Fitting an antibody to the acidic loops of a DUF3828 protein

A surface made mostly of loops, crowded with carboxylates and interrupted by greasy side chains, poses an awkward chemical problem. A partner has to cover the nonpolar patches while compensating the polar groups it takes away from water. That was the site on our target, a DUF3828 domain-containing protein from Asticcacaulis.

The target sequence was: MALSATAAYAAPKTPEAMIRAFYASYLSIKNETMEFPKPEISLKDLFVPDLYKLYQKGEEERDGDLPLLDWDVFANGQDVLMTEFSLSTEVIDATHQVVTARFKNFDTPMTVHYDFVLTGGKWRVTDVRYPGDEDAPEGFSLRGYLTQPPER

The starting antibody Fv was: VH: EVQLVESGGGVVQPGGSLRLSCAASGFLLFLFNTSWIRQAPGKGLEWVSGISAFRGKTYYRDSVKGRFTISRDNSRKTLYLQMNSLRAEDTAVYYCARFTGLRYATDEKHYWGQGTTVTVSS VL: DIVMTQTPLSLPVTPGEPASISCRSNQDLSRRYRRNSLEWYLQKPGQSPRLLIYKASKRASGVPDRFSGSGAGTDFTLRISRVEAEDVGVYYCMQRRGYRATFGQGTKVDIK

Predicted starting complex, target first:
């Protein structure tokens, strides 16, 4: 649906619309793609400020070692070719929602949860999570991962 | 079918240069991590250099850093290794390889070329 | 820098008997949501390496079930439950973090 008339009401973007806009660059990657497209929404605008700062820290190189974030968190992989993309939304209360992205990366099913909070009149992501699996039964929390003690 | 074919090996004197090429078919280099791995005569496998999917970040073993440059031309489907200031210890068969990105719950396949021989001798 | 150490470096085997190869890392390879894969390869004479095991214990497609991998952290093992003549070659462990890799020295398996 075109949002031009709706945007004239100054209504905030919904969490689901924000995640769809974020994934648009990923979904444009095809077998012929030769450069990574720029995203329609930046992480600075998507994340709450403290998660964004943690994320920036996680991308920093460490004295001859790989960064803490050495994979694409949003694809949950080091390679990207997404198919079968869908979003669903769980409304928790007036200020909290969870948007779930489901897709296949190549042939591997992926599920990514985005925990949203409404703050200052804007929806923002406060955490990114993966469900548990046989390799990590407790699942993954980006905030938890980025606040854990250093590996040394 | 995914195939990798190396070329550009040869005999060169110490201090010389060679450029290795790896022709990829059946996939785009942009979408996958790729590496150069070598094996000196009678010796084990040794990772030399790698380039990441998408953003193309490059990494090198310490002994070649500053002398070797990995690159790719996504439109030509070719991975390169520019080798400068070659030394006798660089003598080896050089393989290119495609490594699948680490993902949950998938059966991983890696592809290796047949290799191209580099000999550094007087 | 991660160092992978294999033992033994030479392993004479009798067909039908079990065999074991050890691989040790100088750094702990286990972490929640780590992007390392501990892998085992077989290189037969005149051939390129073939992946046998990834993520320490998962068999690659087409690999016979007589091959198994185990271990975590710093200590890893490849087992062949019943060695066959076609299993001769050099076995390598490798840790991989995406495009970055470190190999063990190799274990030469020969019929004896």
């Amino acid at each position: 649906m075109a949002l031009s008339a709706t945007a004239a009401y100054a209504a905030p973007k919904t969490p689901e619309a924000m995640i769809r806009a974020f994934y648009a660059s990923y979904l444009s990657i095809k077998n012929e793609t030769m450069e990574f497209p720029k995203p329609e929404i930046s992480l600075k605008d998507l994340f709450v400020p403290d998660l964004y700062k943690l994320y920036q820290k996680g991308e920093e190189e460490r004295d001859g070692d790989l960064p803490l974030l050495d994979w694409d968190v949003f694809a949950n992989g080091q390679d990207v070719l997404m198919t079968e993309f869908s979003l669903s939304t769980e409304v928790i209360d007036a200020t909290h929602q969870v948007v779930t992205a489901r897709f296949k990366n190549f042939d591997t099913p992926m599920t990514v949860h985005y925990d949203f909070v409404l703050t200052g009149g804007k929806w923002r992501v406060t955490d990114v999570r993966y469900p548990g699996d046989e390799d990590a039964p407790e699942g993954f929390s980006l905030r938890g991962y980025l606040t854990q003690p250093p590996e040394r | 079918e995914v195939q990798l074919v190396e070329s550009g090996g040869g005999v060169v004197q110490p201090g010389g240069s060679l450029r290795l090429s790896c022709a990829a078919s059946g996939f785009l280099l942009f979408l996958f991590n790729t590496s150069w791995i070598r094996q000196a005569p009678g010796k084990g496998l040794e990772w030399v250099s790698g380039i990441s999917a998408f953003r193309g970040k490059t990494y090198y073993r310490d002994s070649v850093k500053g002398r070797f440059t990995i690159s790719r031309d996504n439109s030509r489907k070719t991975l390169y290794l520019q080798m400068n200031s070659l030394r006798a210890e660089d003598t080896a068969v050089y393989y290119c390889a495609r490594f699948t990105g680490l993902r949950y719950a998938t059966d991983e396949k890696h592809y290796w070329g047949q290799g191209t021989t580099v000999t550094v001798s007087s | 820098d991660i160092v992978m150490t294999q033992t033994p470096l030479s392993l004479p085997v009798t067909p039908g008997e079990p065999a074991s190869i050890s691989c040790r890392s100088n750094q702990d390879l286990s972490r929640r949501y780590r992007r390392n894969s501990l892998e085992w390869y077989l290189q037969k004479p005149g051939q390129s390496p073939r992946l046998l095991i990834y993520k320490a214990s998962k068999r690659a497609s087409g690999v016979p079930d007589r091959f198994s991998g185990s271990g975590a952290g710093t200590d890893f093992t490849l087992r062949i439950s019943r060695v066959e003549a076609e299993d001769v070659g050099v076995y390598y462990c490798m840790q991989r973090r995406g495009y970055r890799a470190t190999f063990g020295q190799g274990t030469k398996v020969d019929i004896k």

Residues are numbered sequentially along each chain, rather than by an antibody convention. Every structure and every effect on binding here was computed, not measured. Each candidate carried one edit and was compared with the current lead, initially the starting Fv.

The first candidate was light-chain K58D, in CDR-L2, where the lysine formed a salt bridge with target E134. With this edit introduced, predicted affinity fell. The complex could not be modelled reliably, but an aspartate facing target E134 and D135 would probably turn attraction into repulsion.

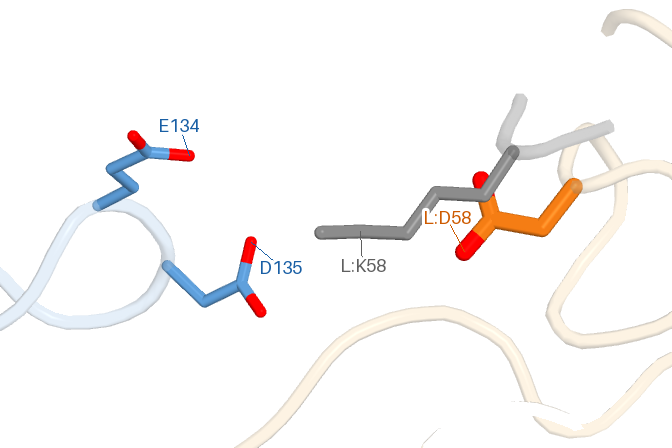
Light-chain K58D beside target E134 and D135, with the old side chain gray, the new one orange and target residues blue. These views use one predicted model apiece and draw its polar contacts as dashes; the text goes by what most predictions agree on, which may be fewer bonds.

Next came heavy-chain Y59T, in CDR-H2, where the tyrosine rested against target L66. Predicted binding was roughly preserved. Threonine still reached L66, and hydrogen bonds appeared from heavy-chain N33 to target Q78 and heavy-chain R103 to target N76. The ring seemed dispensable, but with no clear gain, the current lead stayed.

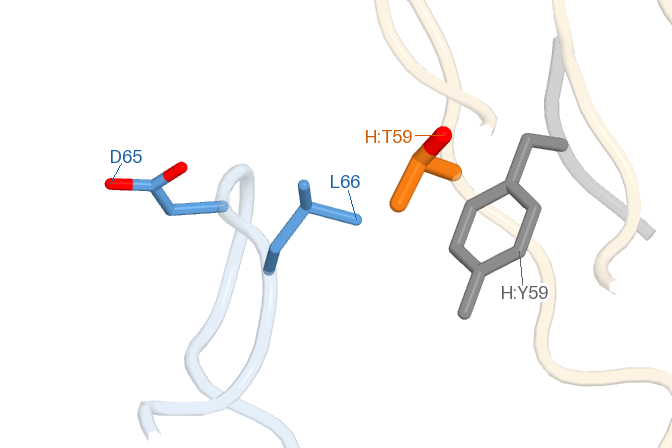
Heavy-chain Y59T with target D65 and L66.

Heavy-chain N33D changed a CDR-H1 asparagine that only grazed target Q78. Modelled binding was sharply down against the current lead, and no trustworthy pose emerged. Although similar in size, aspartate lacks the amide's hydrogen-bond donor and may have brought negative charge too near target D79.

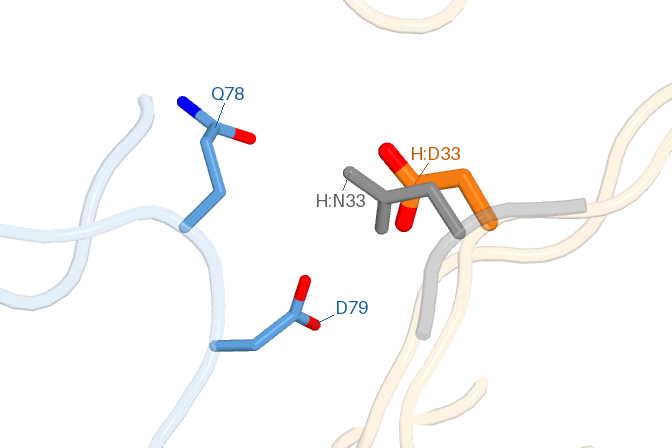
Heavy-chain N33D with target Q78 and D79.

Light-chain Y33H concerned a CDR-L1 tyrosine nestled among target Y130, A136 and F140. When it was applied, expected binding went down. The binding geometry became uncertain; the smaller, more polar imidazole presumably covered this aromatic patch less well.

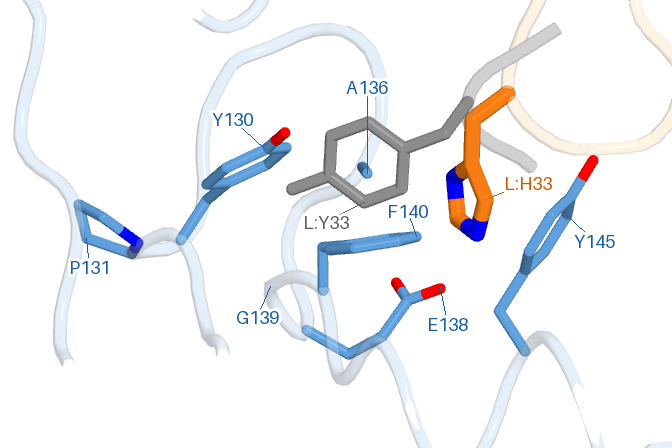
Light-chain Y33H among target residues including Y130, A136, F140 and Y145.

In heavy-chain R55D, the arginine being replaced lay against target F36 from CDR-H2. Computed affinity fell steeply, leaving no dependable pose. Arginine can lay its long chain and flat, positive head over an aromatic ring, and a short carboxylate probably offered no substitute.

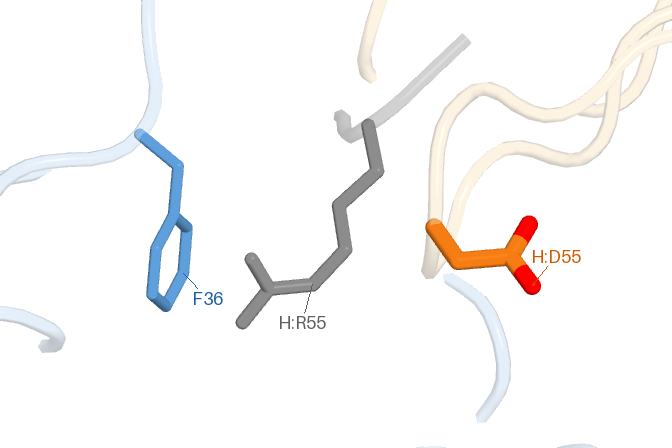
Heavy-chain R55D, laid onto the earlier design's pose, with target F36.

Heavy-chain A53S added a hydroxyl to a CDR-H2 alanine that just brushed target Q78. Predicted binding was impaired, and the model could not settle the complex. The hydroxyl may have lacked room or a partner, though so faint a contact explained little.

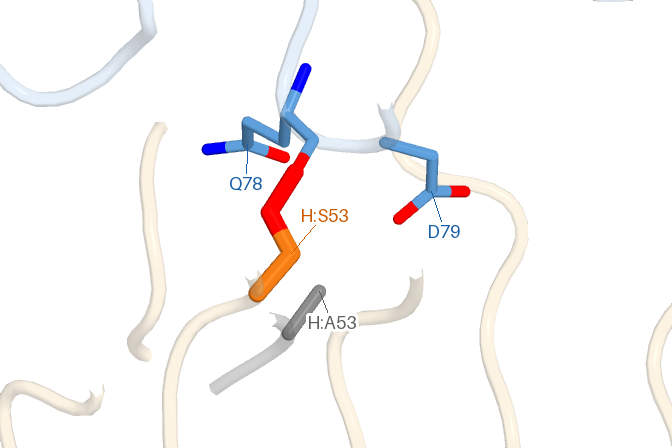
Heavy-chain A53S with target Q78 and D79.

Heavy-chain L28K replaced a CDR-H1 leucine that leaned on target N31 and E32. The calculation put binding far below the current lead, with no reliable arrangement of the partners. A lysine near a glutamate looks attractive on paper, but the leucine's compact, branched shape probably mattered more than charge.

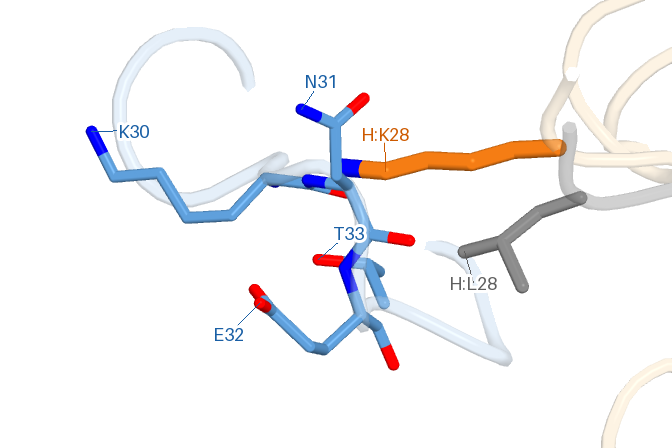
Heavy-chain L28K, laid onto the earlier design's pose, beside target K30, N31, E32 and T33.

Heavy-chain R55G returned to the arginine lying against target F36. With glycine there, binding was expected to drop heavily. Again the pose was unresolved. Since glycine adds no negative charge, the two candidates together suggested that losing the arginine was costly in itself.

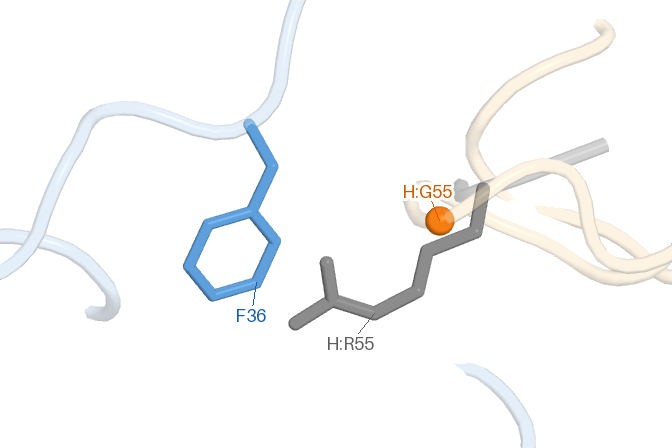
Heavy-chain R55G with target F36.

Light-chain R97H altered a CDR-L3 arginine that made a salt bridge with target D65. With this edit introduced, predicted affinity rose. The histidine packed against target L66 instead, and a compact ring on a leucine may have been worth more than a flexible, probably water-exposed ion pair. This candidate became the current lead.

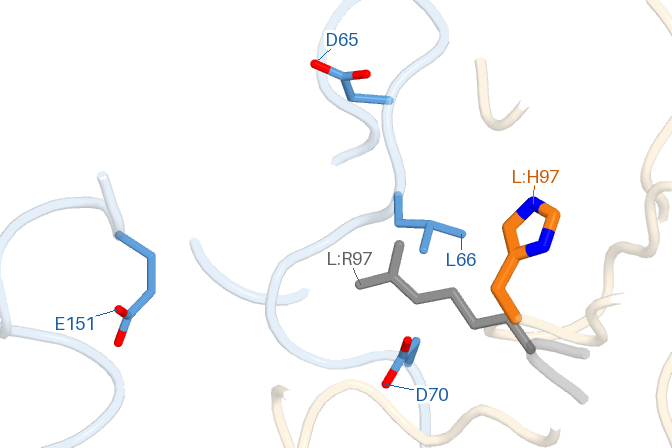
Light-chain R97H with target D65, L66, D70 and E151.

On that background came light-chain G98Y, at the neighboring glycine, whose backbone hydrogen-bonded to target Q78. Modelled binding was severely impaired. No convincing complex was found, plausibly because a bulky ring could not fit between CDR-L3 and the target.

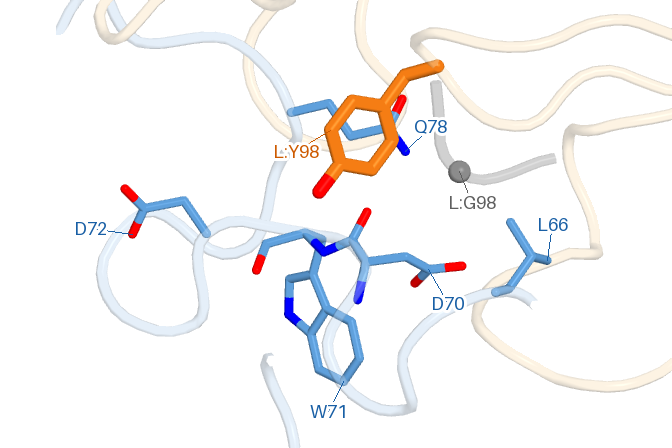
Light-chain G98Y, laid onto the earlier design's pose, with target L66, D70, W71 and Q78.

Light-chain G98R put arginine in place of the same Q78-bonded glycine. Predicted binding was far down against the current lead, again without a credible pose. Even with target D70 nearby, positive charge apparently could not make up for so long a side chain.

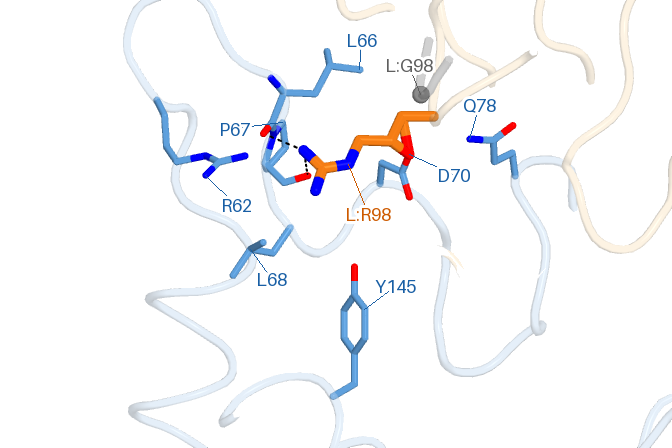
Light-chain G98R among target residues including L66, P67, D70 and Q78.

Heavy-chain F54L changed a CDR-H2 phenylalanine that, in the current lead, touched target Y26, I29, F36 and V80. When it was applied, computed binding went up. Leucine kept I29, F36 and V80 but let go of Y26, and heavy-chain L31 lost its contact with target N31. Those losses did not explain the gain; perhaps a branched side chain sat more comfortably in this hydrophobic cluster. The edit joined light-chain R97H in the current lead.

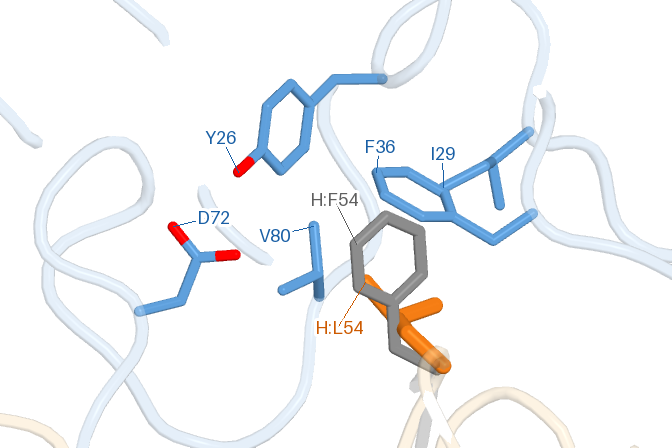
Heavy-chain F54L with target Y26, I29, F36 and V80.

Heavy-chain G101M gave a side chain to a CDR-H3 glycine whose backbone hydrogen-bonded to target D79. Predicted affinity fell sharply. Methionine packed on target Q78, and heavy-chain Y104 reached target T108, but the D79 bond disappeared, as did the backbone bond from heavy-chain L102 to Q78. Heavy-chain R55 also lost its hydrogen bond to target Y26 and salt bridge to target D72. The added bulk probably disturbed a close backbone approach.

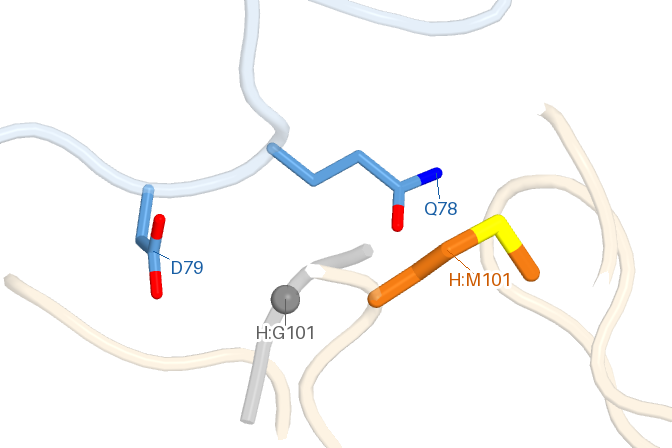
Heavy-chain G101M with target Q78 and D79.

Light-chain Y99V replaced a CDR-L3 tyrosine that lay across target D70, W71 and Q78. Expected binding was impaired. Valine made no lasting contact, and other links went too: heavy-chain L54 with target I29, heavy-chain R55 with target Y26, and light-chain Y33 with target W71. It was probably too short to span that surface.

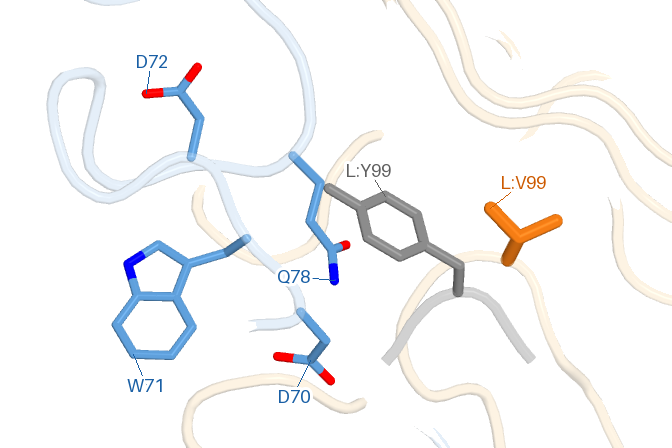
Light-chain Y99V with target D70, W71, D72 and Q78.

Light-chain Y99L offered the same target residues a longer aliphatic group in place of the tyrosine. Modelled binding was far down against the current lead. Leucine only skimmed target Q78, and light-chain Y33 again lost target W71. Heavy-chain L31 regained target N31 and the light-chain G98 backbone bonded to target D70, without rescuing it. Both candidates suggested that tyrosine's flat shape and reach mattered more than hydrophobicity alone.

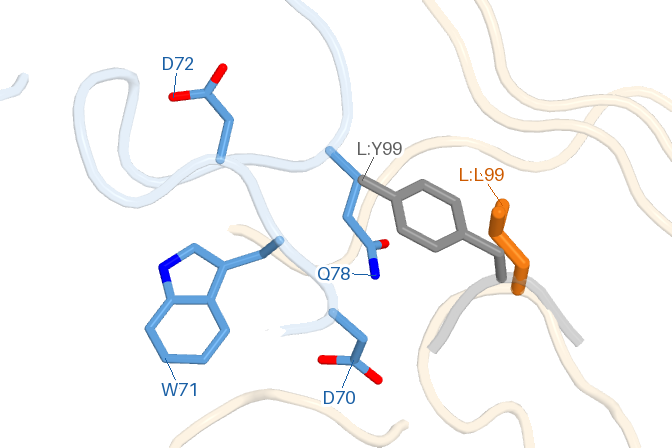
Light-chain Y99L with target D70, W71, D72 and Q78.

Light-chain G98N revisited the glycine whose backbone bonded to target Q78. When it was applied, predicted binding went up. Asparagine packed on target L66 and D70 and hydrogen-bonded to the backbone of target P67, while its own backbone bonded to D70. Elsewhere, heavy-chain L31 regained target N31, heavy-chain N33 bonded to target Q78, and light-chain R31 bonded to the target P149 backbone. Heavy-chain R55 gave up target Y26 and D72, and light-chain R35 left target D70. A small amide apparently fitted where tyrosine and arginine had not, and it also tolerates backbone angles usually associated with glycine. This became the current lead.

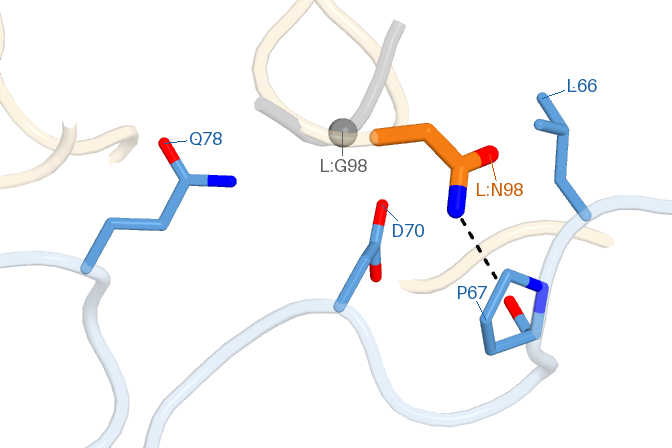
Light-chain G98N with target L66, P67, D70 and Q78.

Heavy-chain L28F enlarged the leucine resting on target N31 and E32. With this edit introduced, computed affinity fell. Phenylalanine kept both contacts, but heavy-chain R103 stopped packing on target D79 and N105. The ring may have shifted the heavy chain's seating, which, like the lysine result, suggested a preference for leucine's shape. The current lead was unchanged.

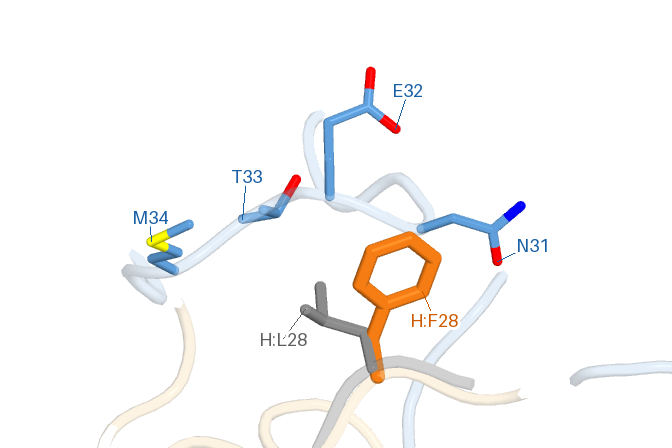
Heavy-chain L28F with target N31, E32, T33 and M34.

The best design overall therefore carried heavy-chain F54L with light-chain R97H and G98N. Its interface was modelled with confidence, and its predicted binding was far better than the start's.

Its sequence was: VH: EVQLVESGGGVVQPGGSLRLSCAASGFLLFLFNTSWIRQAPGKGLEWVSGISALRGKTYYRDSVKGRFTISRDNSRKTLYLQMNSLRAEDTAVYYCARFTGLRYATDEKHYWGQGTTVTVSS VL: DIVMTQTPLSLPVTPGEPASISCRSNQDLSRRYRRNSLEWYLQKPGQSPRLLIYKASKRASGVPDRFSGSGAGTDFTLRISRVEAEDVGVYYCMQRHNYRATFGQGTKVDIK

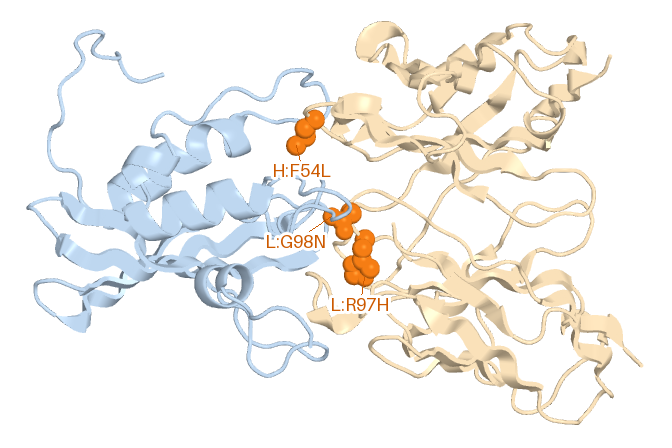
The whole final complex, with the target pale blue, the binder pale orange and side chains that differ from the start as orange spheres.

So what did this target want? Around target I29 to F36, the predictions favored leucines at heavy-chain 28 and 54 and arginine at heavy-chain 55. At target Q78 and D79, they favored a close approach, with glycine at heavy-chain 101, alanine at heavy-chain 53 and a neutral amide at heavy-chain 33. Heavy-chain F30, F32 and R103 also carried the modelled interface, though they were never varied.

The predictions also favored tyrosine at light-chain 33 against the target's aromatic patch, and at light-chain 99 over target D70 and Q78. Near target L66 to D70, they preferred histidine at light-chain 97 and a small hydrogen-bonding amide at light-chain 98. Lysine suited light-chain 58, opposite target E134, and the untested light-chain R35 and K55 paired with target E138 and D135.

What they disfavored was new negative charge near the target's acids, large side chains at the two glycines, and smaller replacements for those light-chain tyrosines. Nor was positive charge a general answer: on this acidic surface, the predictions rewarded it only where the side chain also fitted.